Client: My target is a Janibacter melonis protein of the polyketide cyclase / dehydrase and lipid transport family: MRVGRVDVVDDTFVRGAAEDVRAALDARGLPDPGATGWPRGCGVGEVEDRGPKGVRWVSTGRLVGSMEIWLEPVPGGTLVHHYVRGTGRHPWRSPATLARDHTVGWKRLVHEVKDEIEGRAQSAG

My starting design is a 65-residue minibinder: PLTPEQSEFVAEQLSVYARQIRRRGLRSPRVIRAYEALREVLVSGEGTPEDFDAAEDRLYEAMDQ

The two are predicted to dock like this:
């Protein structure tokens, strides 16, 4: 069993309002890994819903600890932050690999949100 | 055979998948078969990392209906 600390810090700029970003994340079922398969192999414990500011939750499964999506309004849009602070557990994958794969999955998901929102803004007209 | 630590991991992982299936009301034969296949890989303790990853992929693919 491979066990160790996992720390993820990620940010992504989206040219859109925080409430629109939040709605797009909600439509994908976050923080529940439902249709997206992200966070992979993780369960959702206690959830702190912060409305347009984002969501924090307790993660269980292969990544145990806290996860957060924080939506920071900035000039021109929203800076979307993702944090994981916890412990990785896996029979074959190192904590570093779990963190990297988690971040790759997040980046794919948040860029889908980014493309959706920014494409919507370009088409509105 | 699974060590106590491995058994705890397996129990937790199966709980994660089962809860996801239940929350989304996924009752299709494809999802059920994928879950059972993944359960077999994990409970046996004899699968390869590739076996586990593949079974997990199939479950997520089935749930993405």

What does the site look like?

Consultant: It consists largely of loops and strands. A glycine-rich stretch of the target runs from Asp32 past Arg40 to Val44, and the site also includes Arg62 and the segment from Arg89 to Arg93. All the structures and binding changes here are computed, not measured.

Client: Can the D53E variant out-bind the starting design?

Consultant: No, it is predicted to tie. The mutation lengthens an acidic side chain in binder helix 3, but neither version can be placed reliably on the target. The starting design remains the parent sequence, the best so far and the basis for the next variant.

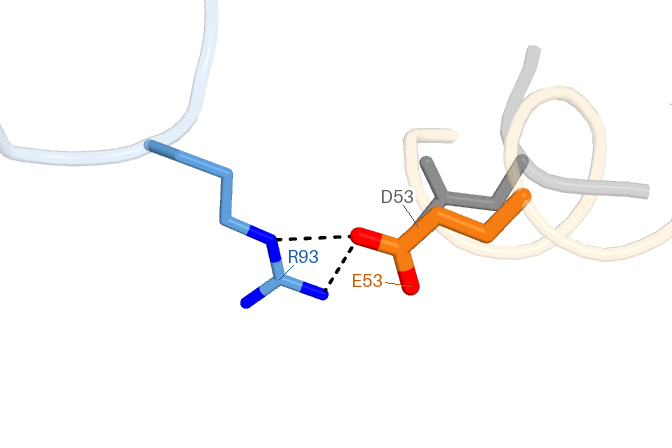
D53E is shown near target Arg93, with the old side chain gray, the new one orange and target residues blue. Each close-up shows one of several predicted models, with close polar atoms joined by dashes; the text counts only contacts that most of the models share.

Client: Before I put E5P, E8Y and D53S on the order sheet together, do they hurt binding?

Consultant: Yes, predicted binding suffers. Three acids disappear from helices 1 and 3, and proline restricts the backbone, but without a trustworthy pose I cannot assign a cause.

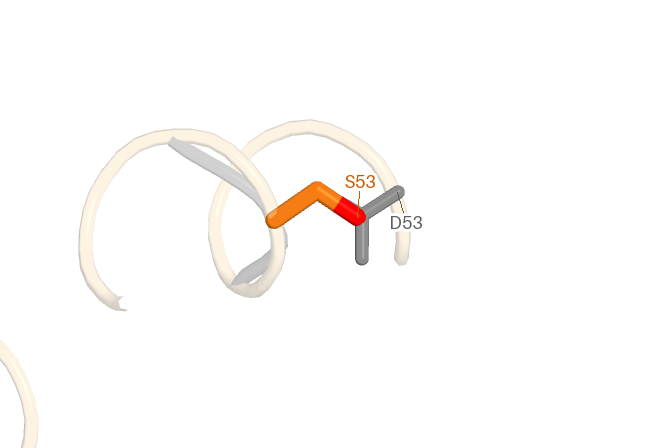
D53S is shown with the old binder laid onto the new pose and no target residue close enough to draw.

Client: What is the expected outcome of V16S with R23Y?

Consultant: Binding is likely impaired relative to the parent sequence. Helix 1 loses a small hydrophobic side chain and a positive charge. Its placement stays uncertain, and either mutation could be responsible.

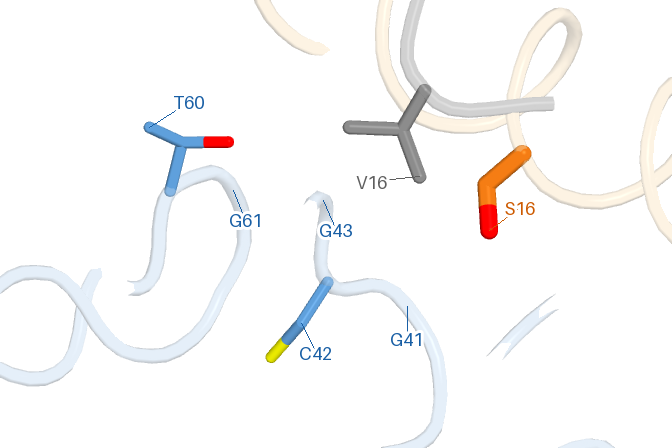
V16S is shown with target Gly41, Cys42, Gly43, Thr60 and Gly61.

Client: How does P49W with E56K change affinity?

Consultant: It probably leaves it unchanged. Helix 3 gains a bulky ring and a reversed charge, but the model still finds no definite way for it to dock.

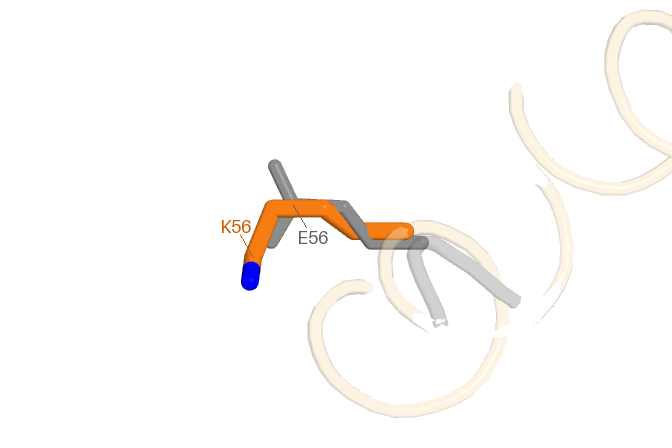
E56K is shown with the old binder overlaid on the new pose and no target residue within drawing range.

Client: Does the R19K variant still hold onto the target as well as before?

Consultant: Yes, about as well, by prediction. This conservative swap keeps a positive charge in helix 1 and leaves the pose unresolved.

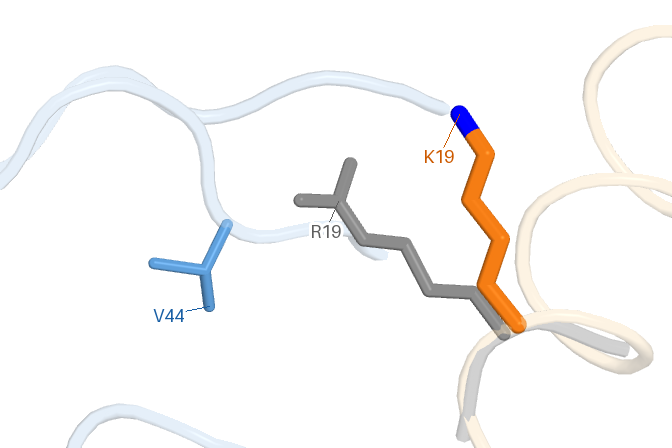
R19K is shown beside target Val44.

Client: How would you characterise the impact of E12T, R23S and T48V on the bound state?

Consultant: It is predicted to be destabilised. Two long, charged residues in helix 1 give way to poorer helix formers, and a binder loop loses a hydroxyl. A weaker helix is plausible, but there are no dependable contacts to consult.

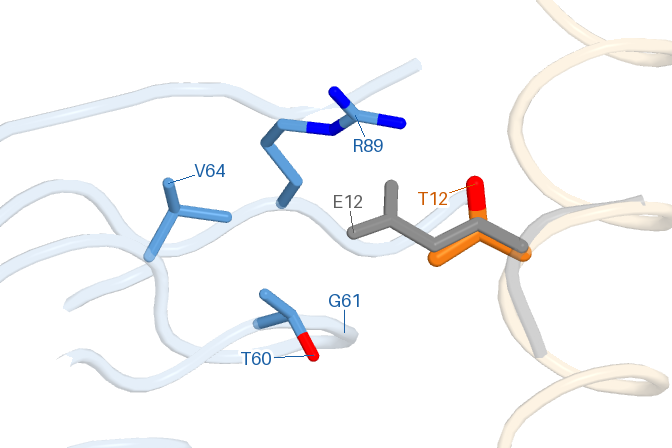
E12T is shown with target Thr60, Gly61, Val64 and Arg89.

Client: Can the variant with V16I, R24F and D64P out-bind the parent sequence?

Consultant: Yes, by a large predicted margin, and it has a well-defined pose. In binder helix 1, Ile16 rests against target Gly41 and Cys42, while Phe24 covers target Asp32, Gly34 and Ala35. The binder's loop residue Pro64 only grazes target Ala35 and Thr36. Glycine-rich surfaces leave backbone exposed, which may suit these hydrophobic side chains, although no mutation can take sole credit. This becomes the parent sequence.

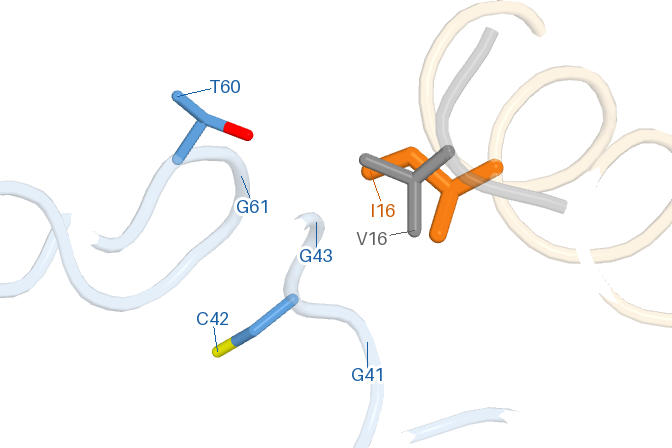
V16I is shown with target Gly41, Cys42, Gly43, Thr60 and Gly61.

Client: Before I order F24H with Y60D, does that pair hurt binding?

Consultant: No, it is actually predicted to help. Binder His24 touches the same residues as phenylalanine and adds a hydrogen bond to target Asp32. In helix 3, binder Tyr60 lies against target Gly37 and Arg40, whereas aspartate gives up the glycine contact and forms a salt bridge with the arginine. Together, these polar pairings may outweigh a lost hydrogen bond from binder Tyr17 to the target's Gly41 backbone. Both mutations carry forward.

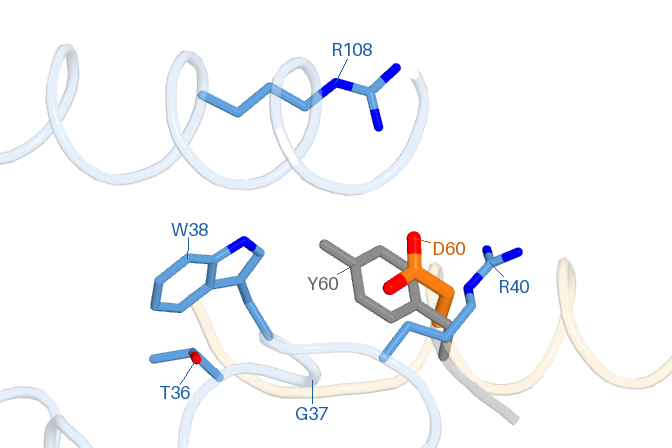
Y60D is shown with target Thr36, Gly37, Trp38, Arg40 and Arg108.

Client: What should I expect from I16Q?

Consultant: Binding is likely comparable to the parent sequence. Binder position 16 trades packing against target Gly41 and Cys42 for a hydrogen bond to the Cys42 backbone, while contacts shift earlier in helix 1. Exposed backbone can take either kind of partner, so the exchange may be even. Isoleucine stays.

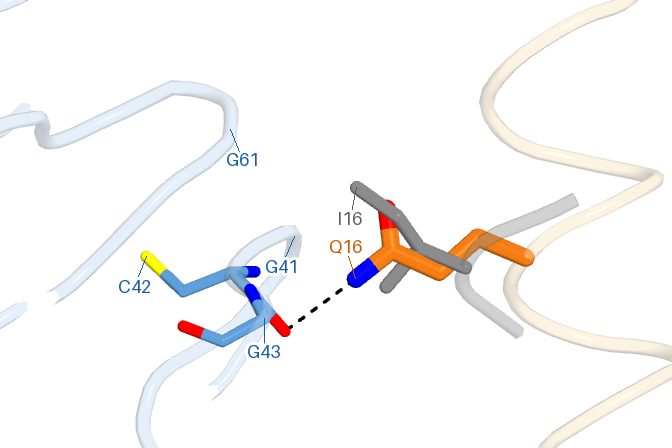
I16Q is shown with target Gly41, Cys42, Gly43 and Gly61.

Client: How does H24S change affinity?

Consultant: It probably leaves it unchanged. Serine reaches only target Gly34, giving up Ala35 and the hydrogen bond to Asp32. That suggests the bond is dispensable, and cautions against crediting it for the earlier gain. The parent sequence keeps histidine.

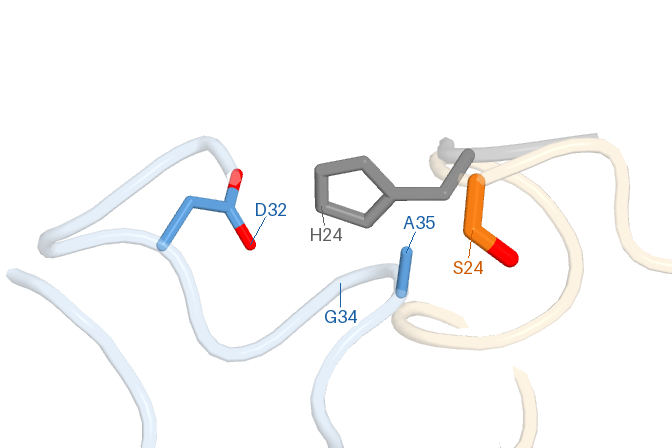
H24S is shown with target Asp32, Gly34 and Ala35.

Client: Does the variant with Q6E and Q13M hold on as well as before?

Consultant: Yes, just as well in the model. In helix 1, binder Glu6 keeps glutamine's contacts with target Pro91 and Trp92. Binder Met13 still meets target Gly41, but loses glutamine's hydrogen bonds to that backbone and to target Arg62. Binder Tyr17 picks up a bond to the same arginine, perhaps compensating. Neither mutation is kept.

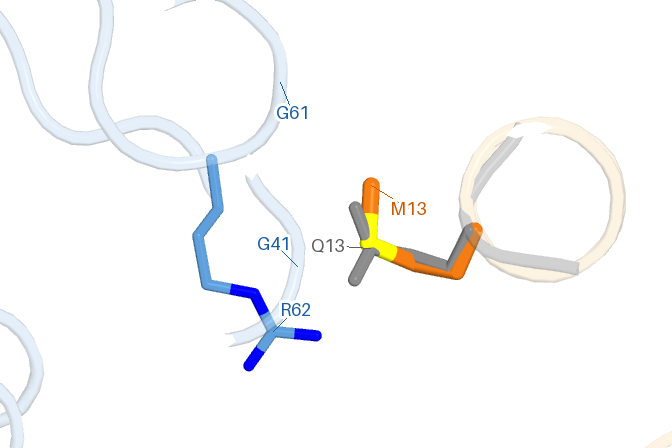
Q13M is shown with target Gly41, Gly61 and Arg62.

Client: What does Q13F do to the bound state?

Consultant: It is strongly destabilised in the prediction. The ring loses both hydrogen bonds and leaves target Gly41 to lie against Arg62, His90 and Pro91. Binder Phe9 loses its contacts with target Arg62 and His90, and binder Asp60 loses its bridge to target Arg40. Since methionine is tolerated without those hydrogen bonds, the likelier problem is the rigid, bulky ring.

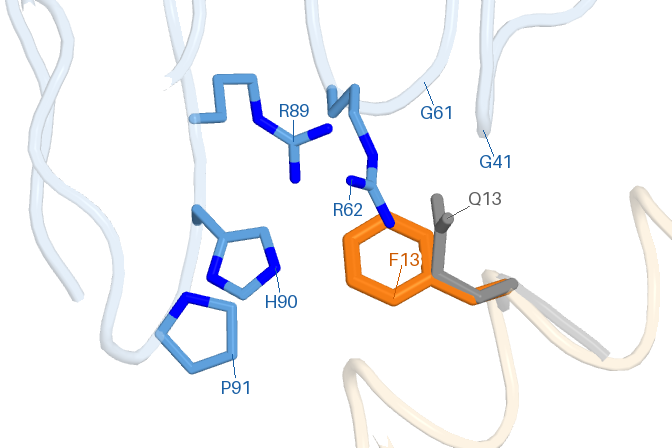
Q13F is shown with target Gly41, Arg62, His90 and Pro91 among its neighbours.

Client: Can the E56A variant out-bind the parent sequence?

Consultant: No, it is predicted to fall short. Binder Glu56, in helix 3, forms salt bridges with target Arg40 and Arg62. Alanine only brushes Arg40, and the bridge from binder Asp60 goes too. These arginines appear to want negative charge opposite them, so glutamate stays.

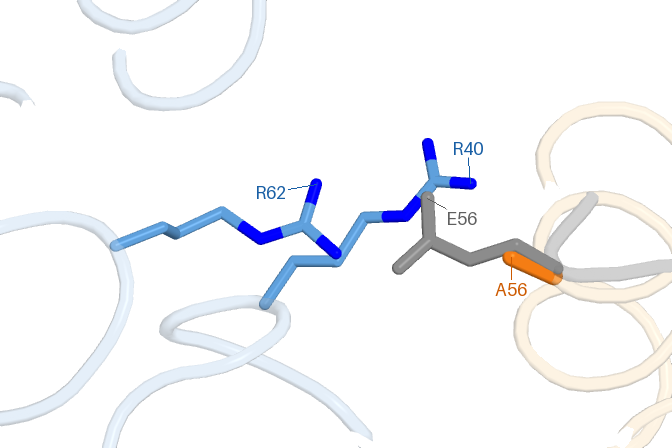
E56A is shown with target Arg40 and Arg62.

Client: Before Q20N goes on the order sheet, does it hurt binding?

Consultant: No, predicted binding improves. The shorter amide in helix 1 keeps its hydrogen bond to the target's Cys42 backbone and its contact with Pro33, but lets go of Gly34. Elsewhere, binder Ile16 and His24 lose some packing, and binder Glu56 loses its bridge to target Arg40. The contacts do not explain the gain, though a shorter side chain may cost less to hold still. This is the new parent sequence.

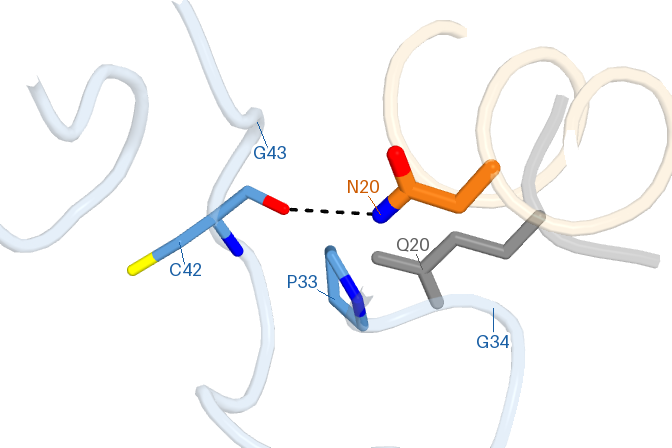
Q20N is shown with target Pro33, Gly34, Cys42 and Gly43.

Client: What is the expected outcome of D60Y with P64N?

Consultant: Binding is likely much impaired. Binder Tyr60 lies against target Gly37 and Arg40 and hydrogen-bonds to the Gly41 backbone, but gives up the salt bridge to Arg40. Binder Asn64, like proline, hardly reaches the target. Farther away, binder Gln6 leaves target Pro91 and Trp92, and binder Glu5 loses its hydrogen bond to target Met1. The lost charge pair and these shifts may both contribute, despite some new contacts midway along helix 1.

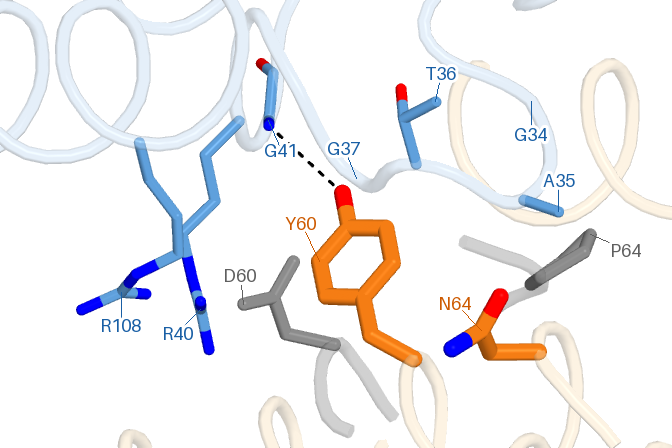
D60Y and P64N are shown with target residues including Ala35, Gly37, Arg40 and Gly41.

Client: How do H24R, D60Y and P64N together change affinity?

Consultant: They probably leave it level with the parent sequence. Binder Tyr60 again lacks the salt bridge, lying against target Gly37, Trp38 and Arg40. Binder Arg24 keeps histidine's contacts and adds a bridge to target Asp32. Binder Asn64 now hydrogen-bonds to the target's Thr36 backbone, and binder Glu61 pairs with target Arg108. Only H24R separates this variant from the previous one, so it accounts for the recovery in this background, perhaps through those new pairings. The parent sequence stays.

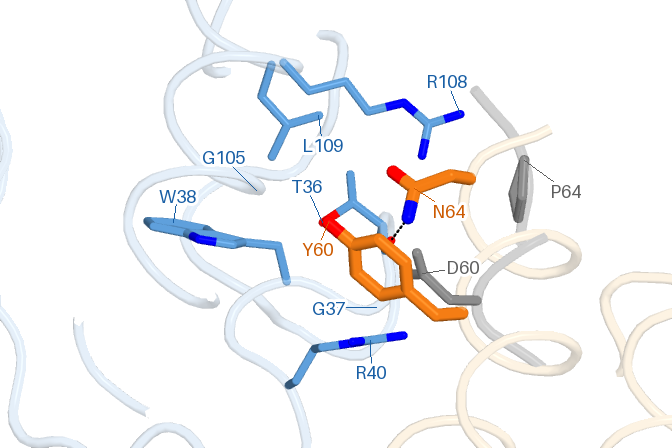
D60Y and P64N are shown with target residues including Thr36, Trp38, Arg40 and Arg108.

Client: Which design is best overall?

Consultant: The one carrying V16I, Q20N, R24H, Y60D and D64P, which is predicted to bind far better than the start: PLTPEQSEFVAEQLSIYARNIRRHGLRSPRVIRAYEALREVLVSGEGTPEDFDAAEDRLDEAMPQ

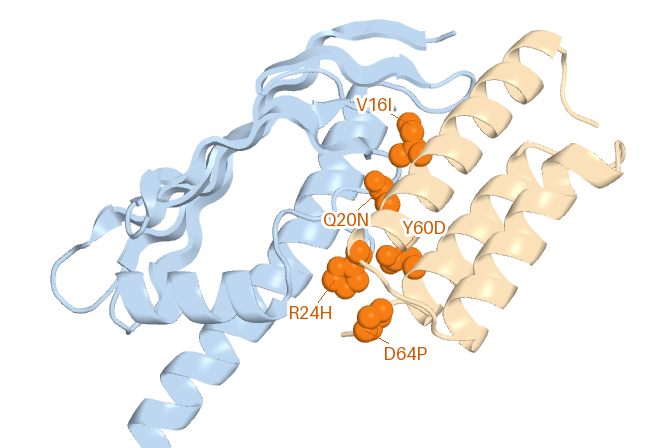
The final complex is shown with the target pale blue, the binder pale orange and side chains that differ from the start as orange spheres.

Client: So what does this target want from a binder?

Consultant: The predictions favor acids on helix 3 facing the target's arginines: binder Asp57 and Asp60 at target Arg40, binder Glu56 at target Arg62, and binder Asp53 at target Arg93. Binder Val10, Pro49 and Phe52 give target Trp92 a hydrophobic surround, and binder Phe9 covers target His90 and Pro91, though their individual contributions are untested.

Along helix 1, they favor side chains that fit exposed target backbone: flexible glutamine or methionine at binder position 13, isoleucine or glutamine at 16, and a short amide at 20. Position 24 is more permissive, taking histidine or serine, with arginine helping in one background. They argue against a bulky ring at 13, stripping the acid from 56, and giving up the acid at 60 without compensating contacts.